# Fitting an antibody to the strand and helix of a ubiquitin-like domain

The starting design was an antibody Fv set against a ubiquitin-like domain-containing protein from the mimosoid clade. All structures and binding outcomes here were computed by a model, not measured.

Target: MGEDEELALHSRSQSSETYRKQLALSPMDRVPEYPSIIVKVASQDGRKLSFRIKRDTELIKLLLVFCERKEVSYRYMRFLYHGRRIRGKQTPRHLNMKDGDEIDAMTEQGGGAPSSGCCS

Starting design: VH: EVQLVESGGGVVQPGRSLRLSCAASGFTFSDSYLHWVRQAPGKGPEWVAVISGRGGRTHSADSVKGRFTISRDNSFNTLYLQMNSLGPEDTAVYYCARLPLFFNLVDEEDNKPFWGQGTLVTVSS VL: QSVLTQPPSVSGAPGQRVTISCTGSSSNMGAGSSVHWYQQLPGRAPKLLIFDDDERSSGVPDRFSGSKSGTSASLAITGLQTEDEAYYYCQSEANELMGRVFGGGTKVTVL

Modelled complex:
């Protein structure tokens, strides 16, 4: 087991613990919020990829990596949060996402989703 | 162990072309966004270009856009930088690098940053 | 010219604390961006010290620490040692998708 692999596993576990410790040490633990949340992207086959992402990071960055890993083109996919399509510059904060929330990844039906500025 | 080994640097005259290669090992090459970063003597690093793991997306710095092309061959675990119309301002050590993503993939193990040792490109008359 | 601003140099005696600032804009060092720090010894490639604002890379002593607030980040070195004399660079995102930006570097001198 390499040192980098050990650190990565330790870091993920320690990151969750670190956030809890930071919250407990804050004078008024209700503010600030956690800077990052876990977002899951669920494929139609039921498999999920989990991402630790800052609340203000544009979701398109995460969705492009998901598409790369699934060997699909972003423009032939639709990504839904609570049944609504996620668009270009939206962030977890814009959508009021909570830790552990899921995005549904689905193939486009019926001949494409022409979003000329979002998905090129 | 992760390794990135650059090659193809050398001395060239202004206006000429040069192709850099970066041989990779020790990680899943096709899953990694990879970068070229250059560092002129006595200066800080300057990001040059990025390519997605499957090669479908690329971006280049404005300073090299139209002149430099990043590419990859996942069959040979090799990253490339084609550099055209070279000028003195392109003189630098060129690094192949895996840089941090904008987020952490919780279920993925090979996304830690790593830099090669670099290859020197000198553009002079 | 670098997009991220760092002081060109800082210095300290052995055992002291030094800090290195890194300042950007909301488009390249805002709340959705992470800051990373590299150490570069002469003739070597940059080596990651701190990633994701405050996480130490493997093998990095705990006298190195990072923080980020607003559009500014800081690297702190406590218990300064002679081997800490090097150039230090911050790195964040560029305005373009998947791009990156670097600071101009700070030379740390140990007196």
């Amino acid at each position: 087991m390499g040192e980098d692999e050990e650190l990565a596993l330790h870091s993920r576990s320690q990151s969750s613990e670190t956030y809890r410790k930071q919250l407990a040490l804050s004078p008024m633990d209700r503010v600030p919020e956690y800077p990052s949340i876990i977002v899951k992207v669920a494929s139609q086959d039921g498999r999920k990829l989990s991402f630790r992402i800052k609340r203000d990071t544009e979701l398109i960055k995460l969705l492009l990596v998901f598409c790369e890993r699934k060997e699909v083109s972003y423009r032939y996919m639709r990504f839904l949060y609570h049944g609504r399509r996620i668009r270009g510059k939206q962030t977890p904060r814009h959508l009021n996402m909570k830790d552990g929330d899921e995005i549904d990844a689905m193939t486009e039906q019926g001949g494409g989703a022409p979003s000329s500025g979002c998905c090129s | 162990e992760v390794q990135l080994v650059e090659s193809g640097g050398g001395v060239v005259q202004p206006g000429r072309s040069l192709r850099l290669s970066c041989a990779a090992s020790g990680f899943t090459f096709s899953d990694s966004y990879l970068h070229w970063v250059r560092q002129a003597p006595g200066k800080g690093p300057e990001w040059v270009a990025v390519i997605s793991g499957r090669g479908g997306r690329t971006h280049s710095a404005d300073s090299v856009k139209g002149r430099f092309t990043i590419s990859r061959d996942n069959s040979f675990n090799t990253l490339y930088l084609q550099m055209n119309s070279l000028g003195p301002e392109d003189t630098a050590v060129y690094y192949c690098a895996r840089l941090p993503l904008f987020f952490n993939l919780v279920d993925e193990e090979d996304n830690k940053p790593f830099w090669g040792q670099g290859t020197l490109v000198t553009v002079s008359s | 010219q670098s997009v991220l601003t760092q002081p060109p140099s800082v210095s300290g005696a052995p055992g002291q604390r030094v800090t290195i600032s890194c300042t950007g804009s909301s488009s390249n060092m805002g709340a959705g961006s992470s800051v990373h720090w590299y150490q570069q010894l002469p003739g070597r490639a940059p080596k990651l010290l701190i990633f994701d604002d405050d996480e130490r890379s493997s093998g990095v002593p705990d006298r190195f620490s990072g923080s980020k607030s607003g559009t500014s980040a800081s690297l702190a070195i406590t218990g300064l040692q002679t081997e800490d004399e090097a150039y230090y660079y911050c790195q964040s995102e560029a305005n373009e998708l998947m791009g990156r930006v670097f600071g101009g570097g700070t030379k740390v001198t140990v007196l």

Each chain is numbered sequentially; residues marked VH or VL are the antibody's, and unmarked ones are the target's.

CDR-H3 lay along a target strand, making backbone hydrogen bonds to Ser50 and Arg52, while VH Phe103 sat among Phe51, Ile53, Lys61, Leu62 and Val65. CDR-H1 and CDR-H2 met the helix bearing Glu68 and Arg69, and CDR-L1 touched Lys54, Asp56 and Thr57. Each trial mutated the best design so far, called the baseline.

## The helix end and the hydrophobic patch

In trial 1, the variant with VH G55Y and VH E108M matched the baseline in predicted binding. VH Gly55 had only grazed Glu68, whereas the tyrosine packed against Glu68, Val72 and Ser73. The methionine gave up a salt bridge to Arg69, but the pose shifted and VH Asp110 formed one instead. Gains and losses may have cancelled, and neither mutation was kept.

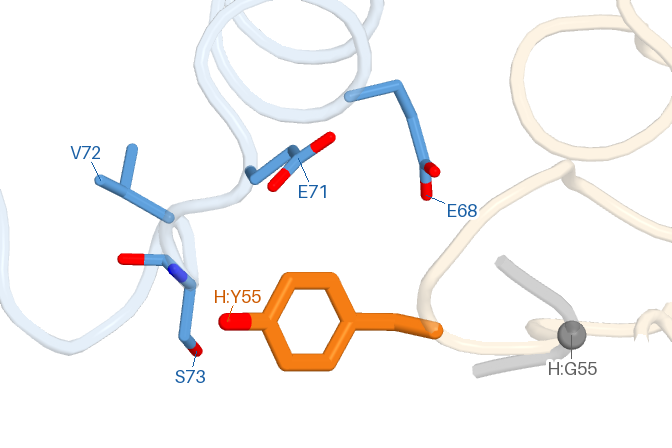
VH G55Y near Glu68, Glu71, Val72 and Ser73, with the old binder laid onto the new pose; in all close-ups the old side chain is gray, the new one orange and target residues blue. Only one of the repeated predictions is pictured each time, with dashes for its possible hydrogen bonds; the text follows the consensus of the predictions, so the two can differ.

Trial 2 paired VH F103L with VL A31P, and predicted affinity held level, leaving the baseline unchanged. The smaller leucine retained Phe51 and Leu62 but no longer reached Ile53, Lys61 or Val65. The proline rested on Asp56, as alanine had. These contacts do not explain why the thinner packing carried no net cost.

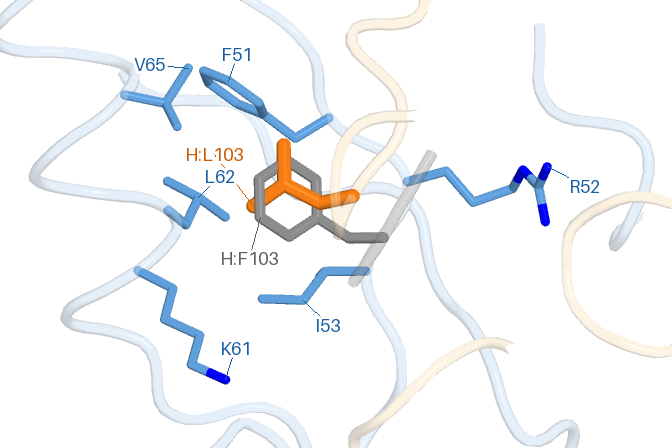
VH F103L among Phe51, Arg52, Ile53, Lys61, Leu62 and Val65.

For VH S52K with VH N111D, in trial 3, the modelled result was a large loss of binding. VH Ser52 had brushed Glu68, and VH Asn111 had made no lasting contact. A lysine near a glutamate might seem attractive, but the variant could not be placed reliably, so the cause remained unclear.

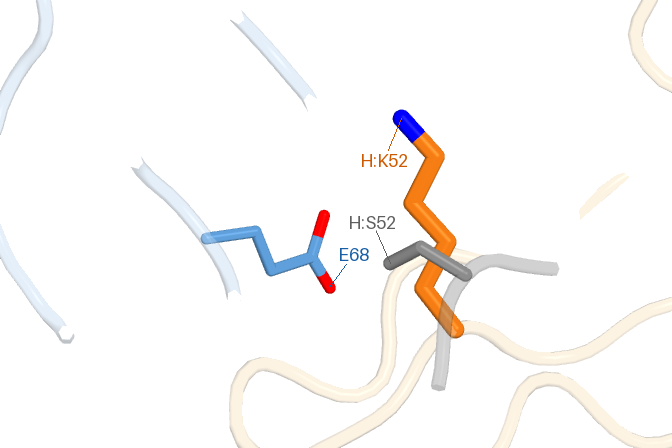
VH S52K and the target's Glu68.

## The strand edge and Arg69

In trial 4, the variant with VH G53A and VH L105V was predicted to bind about as well as the baseline, which stayed. The alanine lost glycine's faint touch on Glu68, and the shorter valine lost leucine's packing on Phe51. As the pose moved, VH Val106 let go of the Ser50 backbone. New hydrogen bonds from VH Tyr33 to the backbone of Glu68 and Arg69 perhaps compensated.

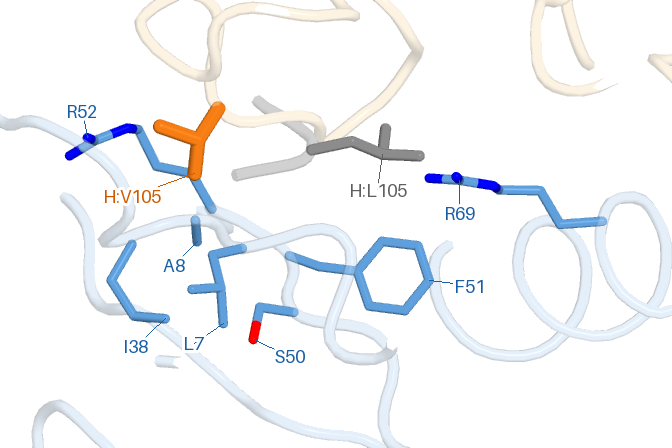
VH L105V with Leu7, Ala8, Ile38, Ser50, Phe51, Arg52 and Arg69.

After VH D31E and VH E108Q in trial 5, computed affinity was maintained, and so was the baseline. In a shifted pose, VH Glu31 preserved aspartate's salt bridge to Arg69 but not the backbone hydrogen bond. The neutral glutamine lost its own bridge to Arg69. As in trial 1, an acid at VH 108 seemed dispensable while other acids served that arginine.

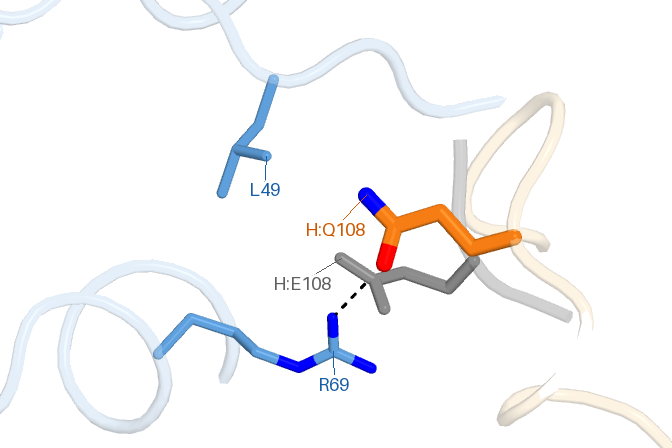
VH E108Q beside Leu49 and Arg69.

Trial 6 combined VH Y33F with VL A31P and gave a gain in predicted binding, becoming the new baseline. VH Tyr33 had skimmed Leu64 and Val65; the phenylalanine packed on Glu68 in an adjusted pose. The proline again lay on Asp56. Dropping the hydroxyl may have let the ring settle against the helix, and proline may have stiffened CDR-L1, but neither was tested alone.

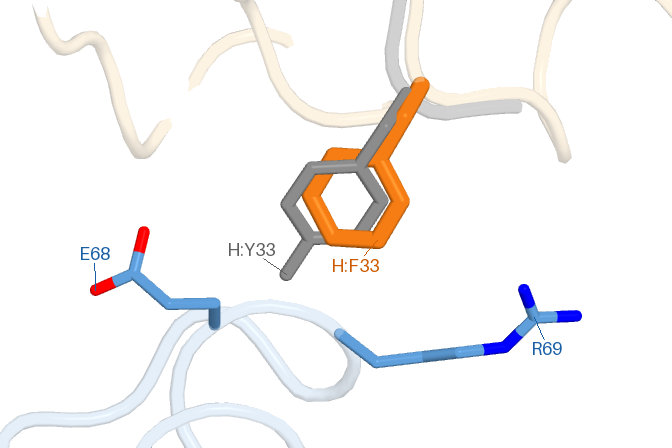
VH Y33F near Glu68 and Arg69, with the old binder laid onto the new pose.

## CDR-H3 and the light-chain loops

In trial 7, the variant with VH F103Y and VL S33G fell short of the baseline in modelled binding. It adopted a different pose, with the tyrosine's backbone bonding to Ser50 and Arg52 and its ring leaving Ile53, Lys61 and Leu62. The glycine lost serine's backbone hydrogen bond to Lys54. A hydroxyl may sit poorly in phenylalanine's largely nonpolar site, though the loosened light chain could also have mattered.

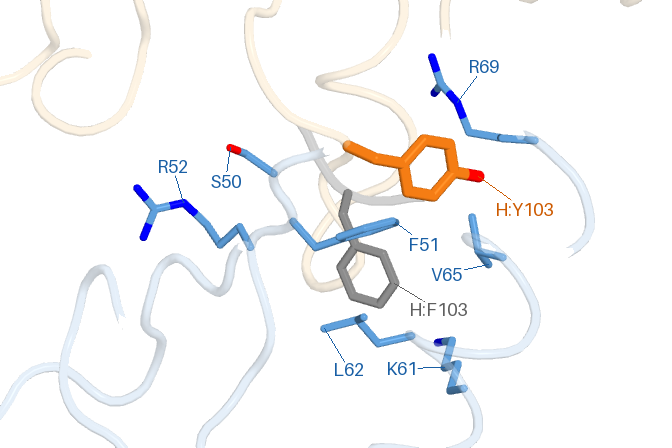
VH F103Y with Ser50, Phe51, Arg52, Lys61, Leu62, Val65 and Arg69.

With VH L101K and VL G32A in trial 8, predicted affinity dropped sharply. The lysine packed on Glu68, where leucine had made no regular contact. However, the pose shifted and CDR-L1 lost its hold: the backbone bond from VL 32 to Thr57 went, as did the neighbouring contacts with Asp56 and Lys54. Even a methyl group may disturb a loop that binds through its backbone.

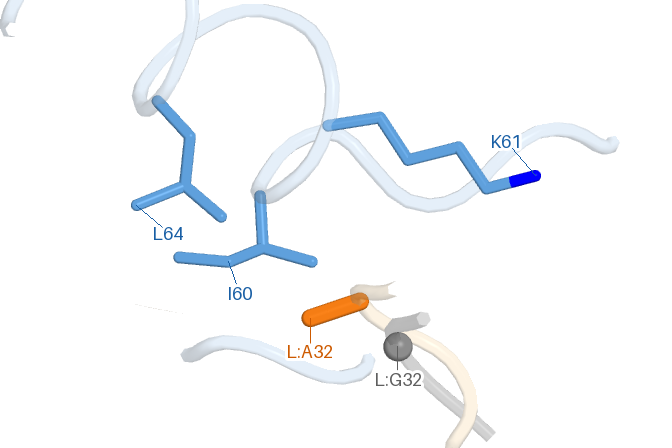
VL G32A near Ile60, Lys61 and Leu64, with the old binder laid onto the new pose.

Trial 9 brought together VH S52Q, VH L101K, VH F103Y and VL D52Y, and the computed result was weaker binding. Neither the glutamine nor the lysine found a stable partner, while VL Tyr52 reached Arg69, which the aspartate had not. Again the pose was different and VH Tyr103 had left Ile53, Lys61 and Leu62, casting further suspicion on that tyrosine.

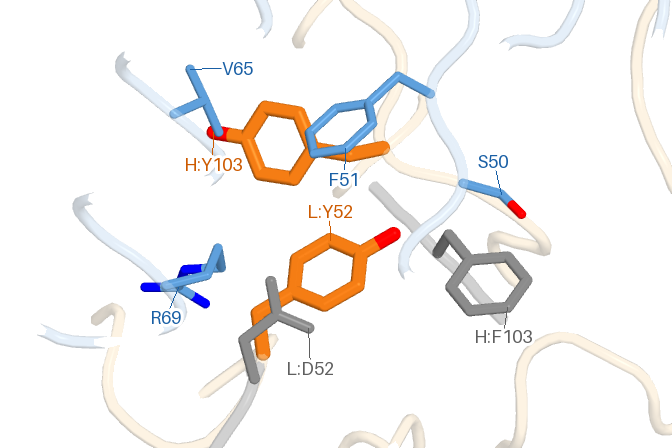
VH F103Y and VL D52Y with Ser50, Phe51, Val65 and Arg69, the old binder laid onto the new pose.

In trial 10, the variant with VH S52R and VL P31G trailed the baseline badly in predicted binding. The arginine packed on Glu68, but the glycine gave up proline's packing on Asp56, and VL Leu97 slipped off Leu64. Every larger residue tried at VH 52 had accompanied a loss, suggesting limited room, although each came with other mutations.

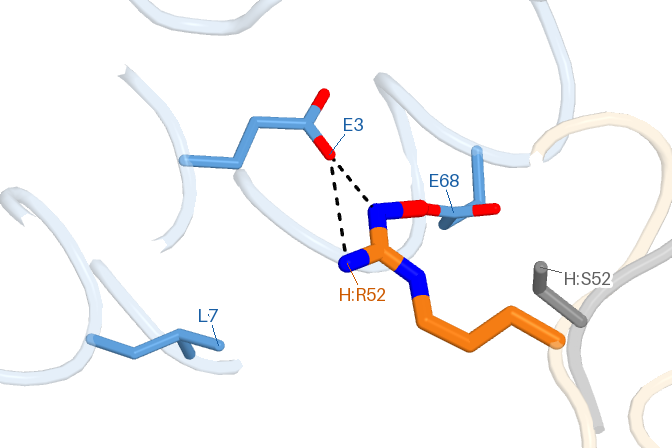
VH S52R with Glu3, Leu7 and Glu68, the old binder laid onto the new pose.

Following VH L101E and VL L97A in trial 11, modelled affinity was essentially unchanged, and the baseline stood. The glutamate only brushed Arg69, and the alanine lost leucine's contact with Leu64. In the shifted pose, VH Phe103 took over the Arg52 backbone bond from VH Asn104, which bonded to Arg69 instead. This rearrangement may have offset the lost packing.

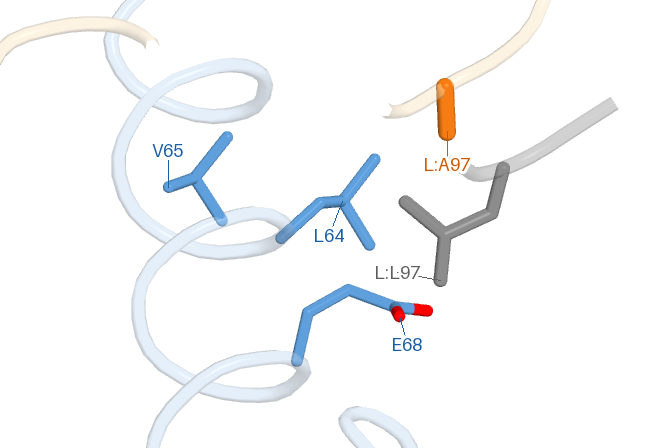
VL L97A near Leu64, Val65 and Glu68.

## The strand face and the rim

Trial 12 introduced VH R57I, N104T, L105I and V106L, and the result was improved predicted binding and a new baseline. VH Ile57 packed on Leu64, where the arginine had by then no steady contact. VH Thr104 kept the backbone pairing with Arg52 and added another hydrogen bond to it. VH Ile105 stayed on Phe51, while VH Leu106 held Ser50 and traded Phe51 for Ile38. Threonine and isoleucine favor extended backbones, so the group may have steadied the strand pairing while adding hydrophobic contact.

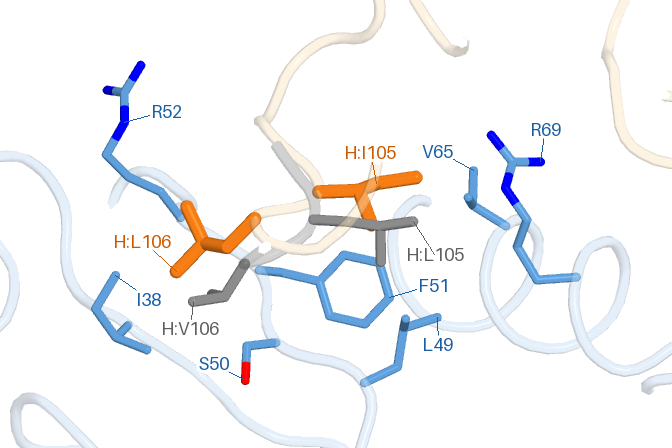
VH V106L and VH L105I with Ile38, Leu49, Ser50, Phe51, Arg52, Val65 and Arg69.

In trial 13, the variant with VH D107Q and VL P31F outperformed the baseline in computed binding and replaced it. The aspartate had hardly touched the strand; the longer glutamine packed on Leu49 and Ser50 and hydrogen-bonded to Ser50, including its backbone. The phenylalanine kept Asp56 and extended to Arg20 and Leu23 on another helix. Together these apparently outweighed lost heavy-chain contacts with Leu64, Val65 and Glu68.

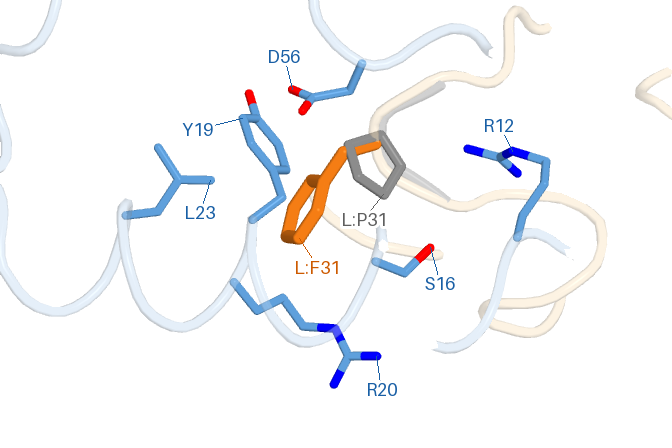
VL P31F with Arg12, Ser16, Tyr19, Arg20, Leu23 and Asp56, the old binder laid onto the new pose.

With VH F103L and VL N95E in trial 14, predicted affinity decreased. The leucine touched Phe51, Leu62 and Val65 but missed Ile53 and Lys61, and the pose shifted, adding CDR-H2 contacts with Glu68. Neither residue at VL 95 engaged the target. Since leucine had been tolerated in trial 2, its cost may depend on its surroundings, or the added negative charge may have contributed.

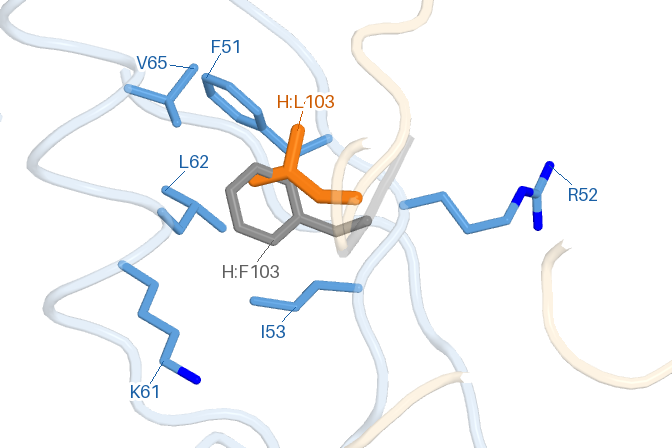
VH F103L among Phe51, Arg52, Ile53, Lys61, Leu62 and Val65.

For VH D31K with VH H59F, in trial 15, the modelled result was parity with the baseline, and neither was adopted. The lysine kept the backbone hydrogen bond to Arg69 and packed on Glu71, while the phenylalanine lost histidine's slight touch on Leu7. VH Asp31 had been bonding only through backbone in this baseline, which may explain why reversing its charge was tolerated.

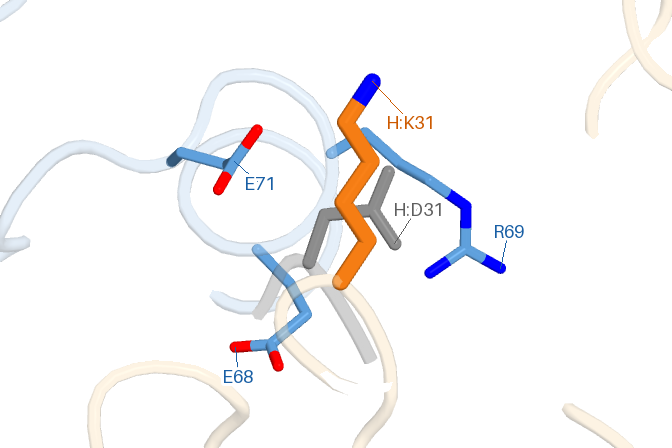
VH D31K near Glu68, Arg69 and Glu71.

## The whole interface

The best design came from trial 13 and carried VH Y33F, R57I, N104T, L105I, V106L and D107Q, plus VL A31F by way of proline. It was predicted to bind far better than the start, with a confidently modelled interface.

Final design: VH: EVQLVESGGGVVQPGRSLRLSCAASGFTFSDSFLHWVRQAPGKGPEWVAVISGRGGITHSADSVKGRFTISRDNSFNTLYLQMNSLGPEDTAVYYCARLPLFFTILQEEDNKPFWGQGTLVTVSS VL: QSVLTQPPSVSGAPGQRVTISCTGSSSNMGFGSSVHWYQQLPGRAPKLLIFDDDERSSGVPDRFSGSKSGTSASLAITGLQTEDEAYYYCQSEANELMGRVFGGGTKVTVL

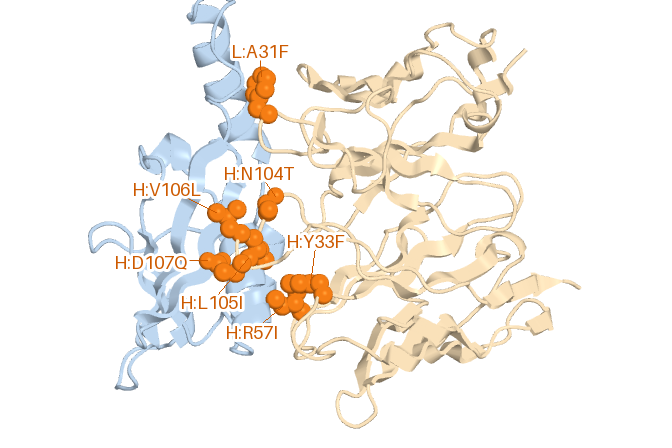
The final complex, with the target pale blue, the binder pale orange and side chains that differ from the start as orange spheres.

The predictions favor a CDR-H3 that pairs with the backbone of Ser50 and Arg52 and places phenylalanine at VH 103 against Phe51, Ile53, Lys61, Leu62 and Val65. Along that strand, the favored combination was threonine at VH 104, aliphatic residues at VH 105 and 106, and a neutral hydrogen-bonding side chain at VH 107. On either side, it included nonpolar residues at VH 33 and 57 and an aromatic ring at VL 31 reaching Arg20 and Leu23. The charges at VH 31 and 108 appeared negotiable.

The predictions lean against larger residues at VH 52, lysine at VH 101, tyrosine at VH 103, and changes that loosen CDR-L1 from Lys54, Asp56 and Thr57. Because mutations always came in groups, these preferences are inferences rather than isolated effects.